Biochemist: The target is the carrier domain of the nonribosomal peptide synthetase chyA from Penicillium rubens.

Target sequence: TPTTQNQRILIQSWAKALGIKSESIMRNDCFFRRGGDSIAAIKMAASLRQQELIISVSDVFKFSTFSDMASVLVKDH

Starting nanobody, numbered sequentially along its chain: QVQLQESGGGLVQAGGSLRLSCAASGSIISLAIITWYRQAPGKQREWVATMMPDGEIIYASSVEGRFTLSRDNAKNTVYLQMNSLKPEDTAVYYCNLAYNLRSYWGQGTQVTVSS

Structural biologist: All structures and binding outcomes here are predicted rather than measured.

Biochemist: The first trial is p.Ala98Met in CDR3, where the alanine rests against target Ile39. How does its predicted binding stack up against the starting sequence?

Structural biologist: Far behind, with no reliable bound arrangement. Methionine probably needs more room than this spot offers.

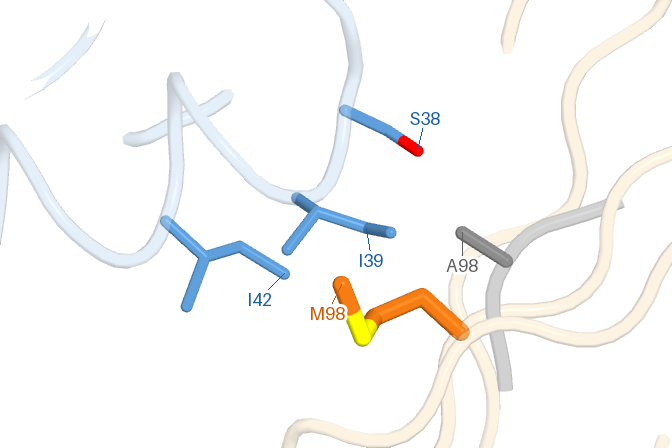
The p.Ala98Met site near target Ser38, Ile39 and Ile42, with the old side chain gray, the new one orange and target residues blue. These views use one predicted model apiece and draw its polar contacts as dashes; the text counts only contacts that most of the models share.

Biochemist: Next come p.Ile33Tyr, p.Thr50Asn, p.Ala98Ile and p.Leu101Ser, spanning all three CDRs. On the target, the isoleucine meets Ser38 and Ile42, the threonine Phe61 and the alanine Ile39, while the leucine grazes Ile39 and Ile42. Is this variant predicted to bind less well?

Structural biologist: Yes, far less well, and no convincing complex forms. Crowding at binder positions 33 and 98 is plausible, but no single substitution can be blamed.

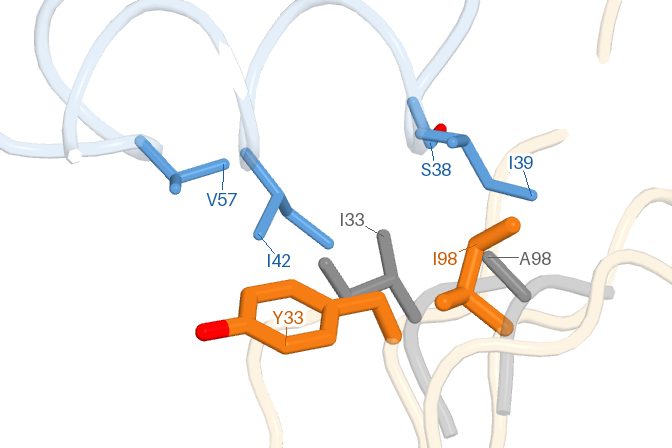
The p.Ile33Tyr and p.Ala98Ile sites with target Ser38, Ile39, Ile42 and Val57.

Biochemist: Does p.Ala98Gln, again replacing the alanine beside target Ile39, disrupt the modelled association?

Structural biologist: Yes, severely, leaving the nanobody's placement uncertain. Polar glutamine fares like hydrophobic methionine, which suggests size is the problem.

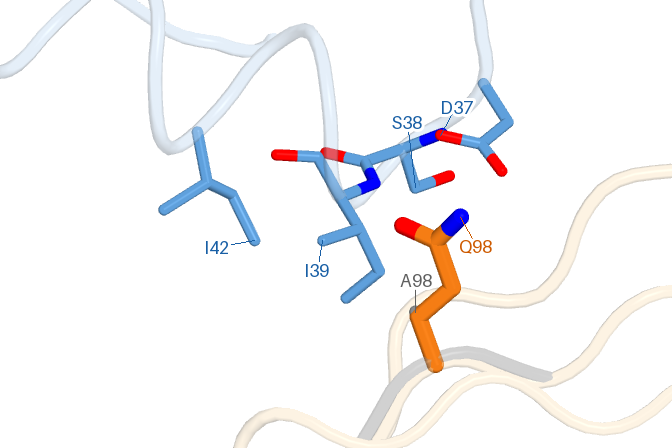
The p.Ala98Gln variant overlaid on the earlier pose, with target Asp37, Ser38, Ile39 and Ile42.

Biochemist: In CDR3, Arg102 only brushes target Ile39. What does p.Arg102Lys mean for predicted engagement?

Structural biologist: Probably no change, so the parent sequence stays. Lysine brushes the same residue and keeps the positive charge, which likely makes it an easy exchange at the rim.

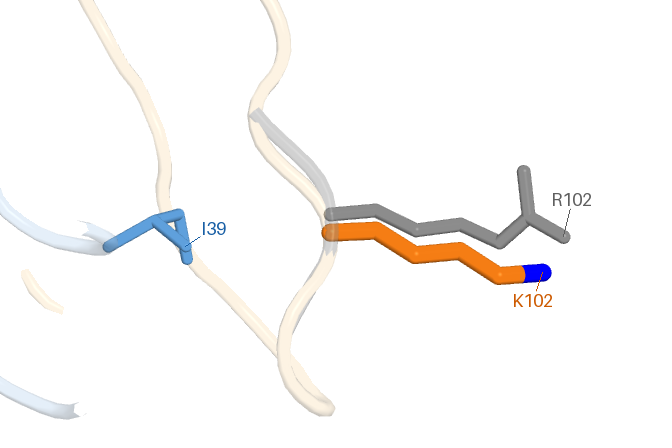
The p.Arg102Lys site with target Ile39.

Biochemist: In CDR1, Ile29 has no persistent target contact. How does p.Ile29Val compare with the parent sequence on predicted binding?

Structural biologist: It comes out ahead and is carried forward. Valine, one carbon smaller, makes no lasting contact either, so the contacts don't explain the gain.

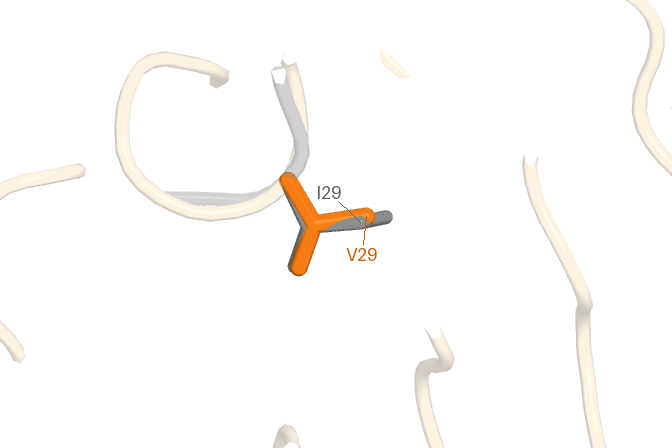
The p.Ile29Val site, with no target residue close enough to draw.

Biochemist: In CDR2, Thr50 lies against target Phe61. Is p.Thr50Ile expected to bind less well than the new parent sequence?

Structural biologist: Yes, less well. The new isoleucine still meets target Phe61, but binder Ile58 loses its contact with that ring. The extra bulk may disturb their shared packing.

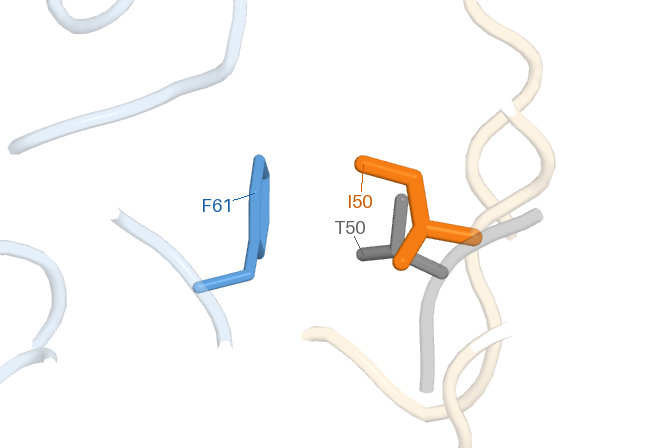
The p.Thr50Ile site with target Phe61.

Biochemist: Now take p.Ile33Leu, p.Thr50Ser, p.Glu56Tyr and p.Ala98Trp. Binder Ile33, Thr50 and Ala98 touch target Ile42, Phe61 and Ile39 respectively. Glu56, in CDR2, forms a hydrogen bond with target Ser58 and a salt bridge with Lys62. Is the modelled association disrupted?

Structural biologist: Yes, greatly, with no dependable pose. Tryptophan's bulk and the removal of the salt bridge could both contribute.

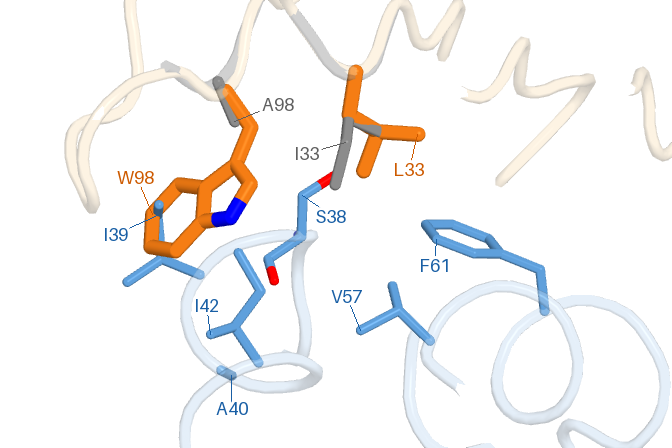
The p.Ile33Leu and p.Ala98Trp sites overlaid on the earlier pose, with target residues including Ser38, Ile39, Ile42 and Val57.

Biochemist: What is the predicted consequence of p.Thr50Ser alone, at the threonine facing target Phe61?

Structural biologist: Probably weaker engagement. Serine still touches the ring, while binder Met52 gains target Phe61 and loses Val57. Removing a methyl group may loosen the fit, so this position seems sensitive to shape in both directions.

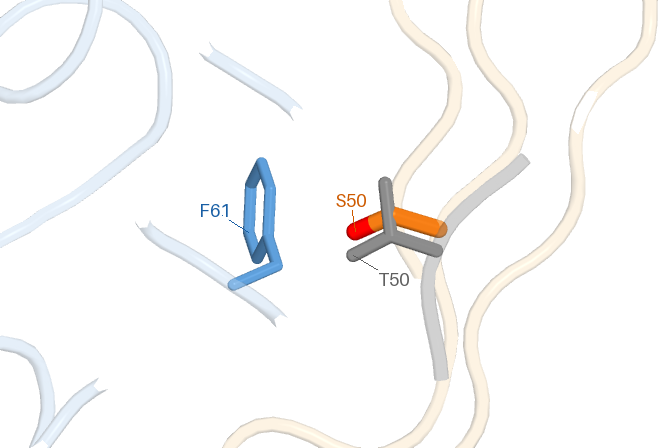
The p.Thr50Ser site with target Phe61.

Biochemist: In CDR3, Ser103 sits against target Ile39. Where does p.Ser103Arg stand on predicted binding?

Structural biologist: Behind the parent sequence. Arginine keeps that contact and adds packing and a salt bridge with target Asp37, and binder Leu101 gains target Ile39. However, binder Thr35 loses its hydrogen bond to target Ser38, which may cost more than the new charge pair provides.

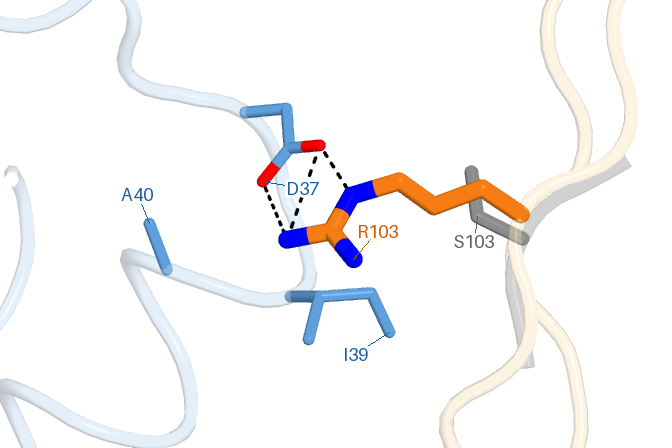
The p.Ser103Arg site with target Asp37, Ile39 and Ala40.

Biochemist: Consider p.Thr35Val, p.Thr50Phe, p.Ile58Val and p.Arg102Ser. Thr35, in CDR1, hydrogen-bonds to target Ser38, and Ile58, in CDR2, contacts target Ser58, Phe61 and Lys62. Binder Thr50 meets target Phe61, and the arginine skims Ile39. Is predicted binding poorer?

Structural biologist: Yes, much poorer. Binder Val35 touches target Phe61, Phe50 meets target Ser58 and Phe61, Val58 retains only target Lys62, and Ser102 skims target Ile39. Binder Glu46 gains a salt bridge to target Arg33, and binder Asn96 a hydrogen bond to target Ser38. These apparently cannot offset the lost threonine hydrogen bond and rearranged packing.

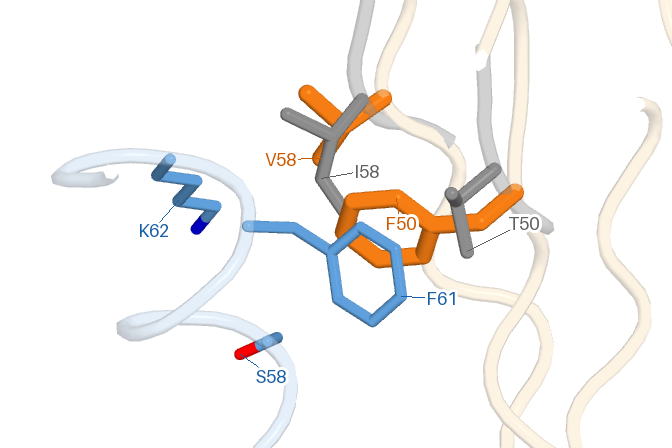
The p.Ile58Val and p.Thr50Phe sites with target Ser58, Phe61 and Lys62.

Biochemist: Does p.Thr50Glu, replacing the threonine against target Phe61, disrupt the computed association?

Structural biologist: Yes, drastically, and no credible complex emerges. Burying a negative charge against that nonpolar ring is probably costly.

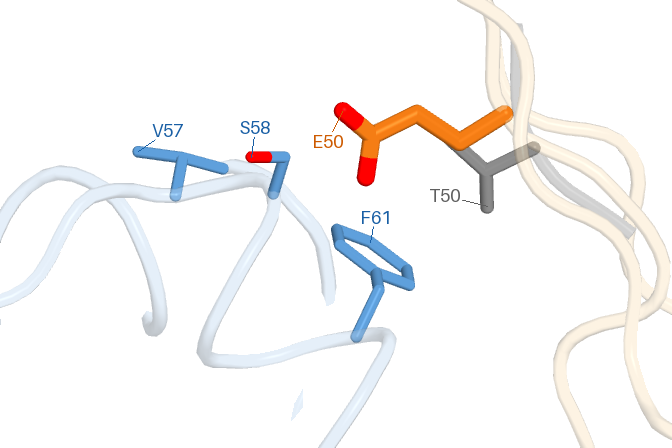
The p.Thr50Glu site with target Val57, Ser58 and Phe61.

Biochemist: Another trial combines p.Thr35Phe, p.Ile58Arg, p.Arg102Thr and p.Ser103Arg. On the target, the threonine bonds to Ser38, the isoleucine meets Ser58, Phe61 and Lys62, and the serine touches Ile39, which the arginine grazes. What is expected for engagement?

Structural biologist: Probably much weaker engagement, without a settled pose. The p.Ser103Arg substitution is already unfavorable alone, and losing a hydroxyl and putting charge beside target Phe61 and Lys62 may compound that.

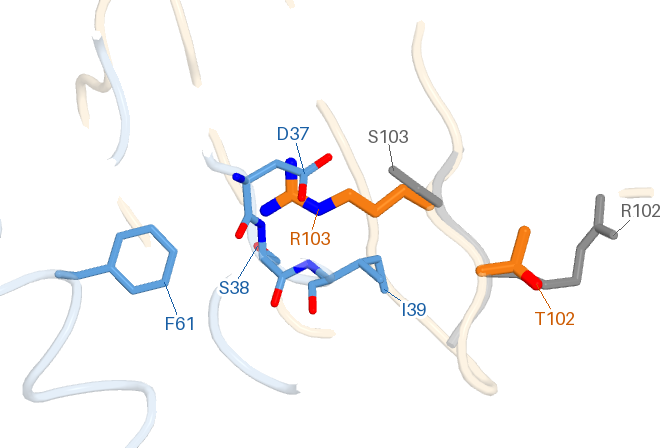
The p.Ser103Arg and p.Arg102Thr sites overlaid on the earlier pose, with target Asp37, Ser38, Ile39 and Phe61.

Biochemist: Then p.Ile33Val, p.Thr50Lys, p.Met52Tyr and p.Arg102Ala. On the target, the isoleucine contacts Ile42, the threonine Phe61, the CDR2 methionine Val57 and Ser58, and the arginine, faintly, Ile39. How does predicted binding compare?

Structural biologist: It falls far behind the parent sequence, with no trustworthy placement. Lysine beside target Phe61 may suffer as glutamate does, though its effect isn't isolated.

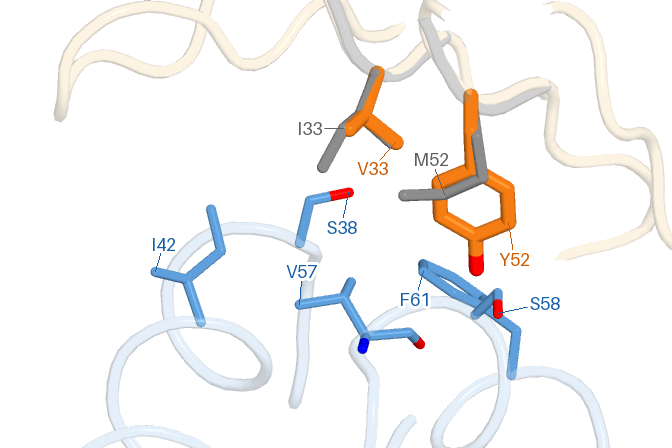
The p.Met52Tyr and p.Ile33Val sites overlaid on the earlier pose, with target Ser38, Ile42, Val57, Ser58 and Phe61.

Biochemist: Take p.Ile33Pro, p.Thr35Ile, p.Ile58Pro and p.Leu101Arg. Binder Ile33 and Leu101 touch target Ile42, Thr35 bonds to target Ser38, and Ile58 meets target Ser58, Phe61 and Lys62. Is the variant predicted to bind less well?

Structural biologist: Yes, far less well, and its position is unresolved. The prolines may distort the backbone, isoleucine cannot supply threonine's hydrogen bond, and arginine brings charge to a hydrophobic contact.

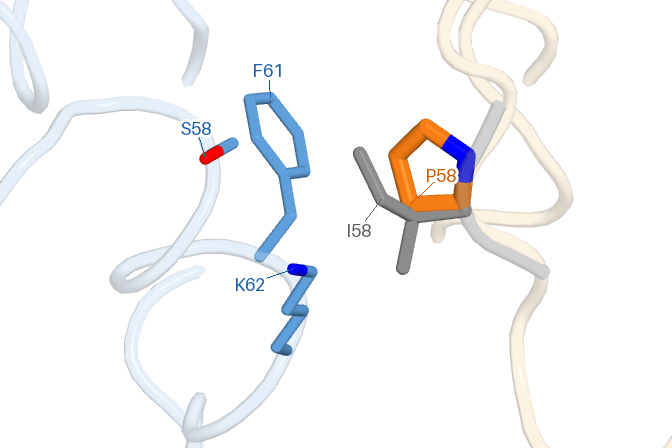
The p.Ile58Pro site overlaid on the earlier pose, with target Ser58, Phe61 and Lys62.

Biochemist: Next are p.Ala32Ser, p.Ile34Thr, p.Thr50Pro and p.Ser103Gly. The first two, in CDR1, lack consistent target contacts, while binder Thr50 and Ser103 touch target Phe61 and Ile39 respectively. Is the modelled association disrupted?

Structural biologist: No, it is promoted, and all four enter the parent sequence. Binder Ser32 and Thr34 still lack consistent contacts, Pro50 rests on target Phe61, and Gly103 only skims target Ile39. Binder Ile33 gains target Val57, and framework Tyr37 gains hydrogen bonds to the backbone and side chain of target Ser38. Proline's compact ring may suit the aromatic surface, and glycine may allow closer seating, but the credit belongs to the set.

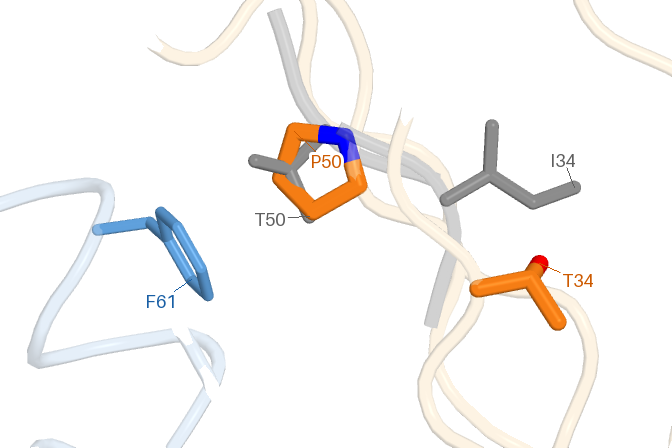
The p.Thr50Pro and p.Ile34Thr sites with target Phe61.

Biochemist: Now p.Thr35Lys, p.Ile58Glu, p.Ala98Val and p.Gly103Ser. On the target, the threonine bonds to Ser38, the isoleucine meets Ser58, Phe61 and Lys62, the alanine touches Ser38 and Ile39, and the glycine brushes Ile39. What is the predicted effect on engagement?

Structural biologist: Probably far weaker engagement, with no reliable complex, so the parent sequence stands. Two new charges within the interface and extra bulk at binder position 98 are plausible causes.

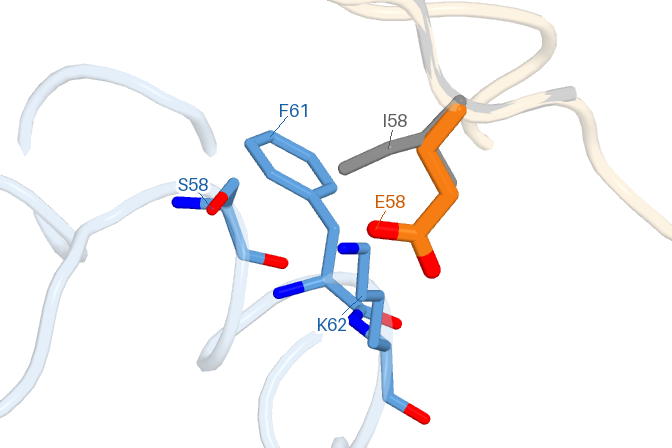
The p.Ile58Glu site overlaid on the earlier pose, with target Ser58, Phe61 and Lys62.

Biochemist: Which design is best overall?

Structural biologist: The one carrying p.Ile29Val, p.Ala32Ser, p.Ile34Thr, p.Thr50Pro and p.Ser103Gly. It is predicted to bind far better than the start, with moderate confidence in its interface.

Its sequence: QVQLQESGGGLVQAGGSLRLSCAASGSIVSLSITTWYRQAPGKQREWVAPMMPDGEIIYASSVEGRFTLSRDNAKNTVYLQMNSLKPEDTAVYYCNLAYNLRGYWGQGTQVTVSS

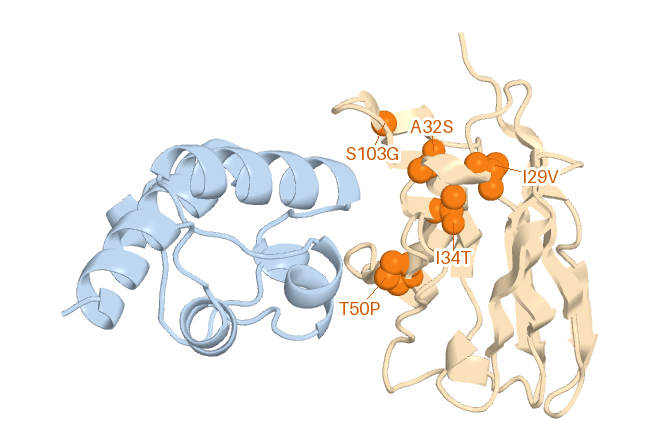
The whole final complex, with the target pale blue, the binder pale orange and side chains that differ from the start as orange spheres.

Biochemist: What does this target want from a binder?

Structural biologist: The predictions favor closely fitted hydrophobic side chains over two helical patches. Binder Ile33, Ala98 and Leu101 cover the region around target Ile39 and Ile42, while binder Trp47, Pro50, Met52 and Ile58 surround target Phe61. Polar partners complete the fit: the hydroxyls of binder Thr35 and Tyr37 for target Ser38, and acidic binder Glu56 for target Ser58 and Lys62.

On the binder, they favor small alanine at position 98 and a compact, uncharged residue at 50, either threonine or proline with its accompanying substitutions. Positions without direct contact, such as 29, can also help. They argue against bulk at 98, charge beside target Phe61, and adding a salt bridge at the expense of the hydrogen bond to target Ser38.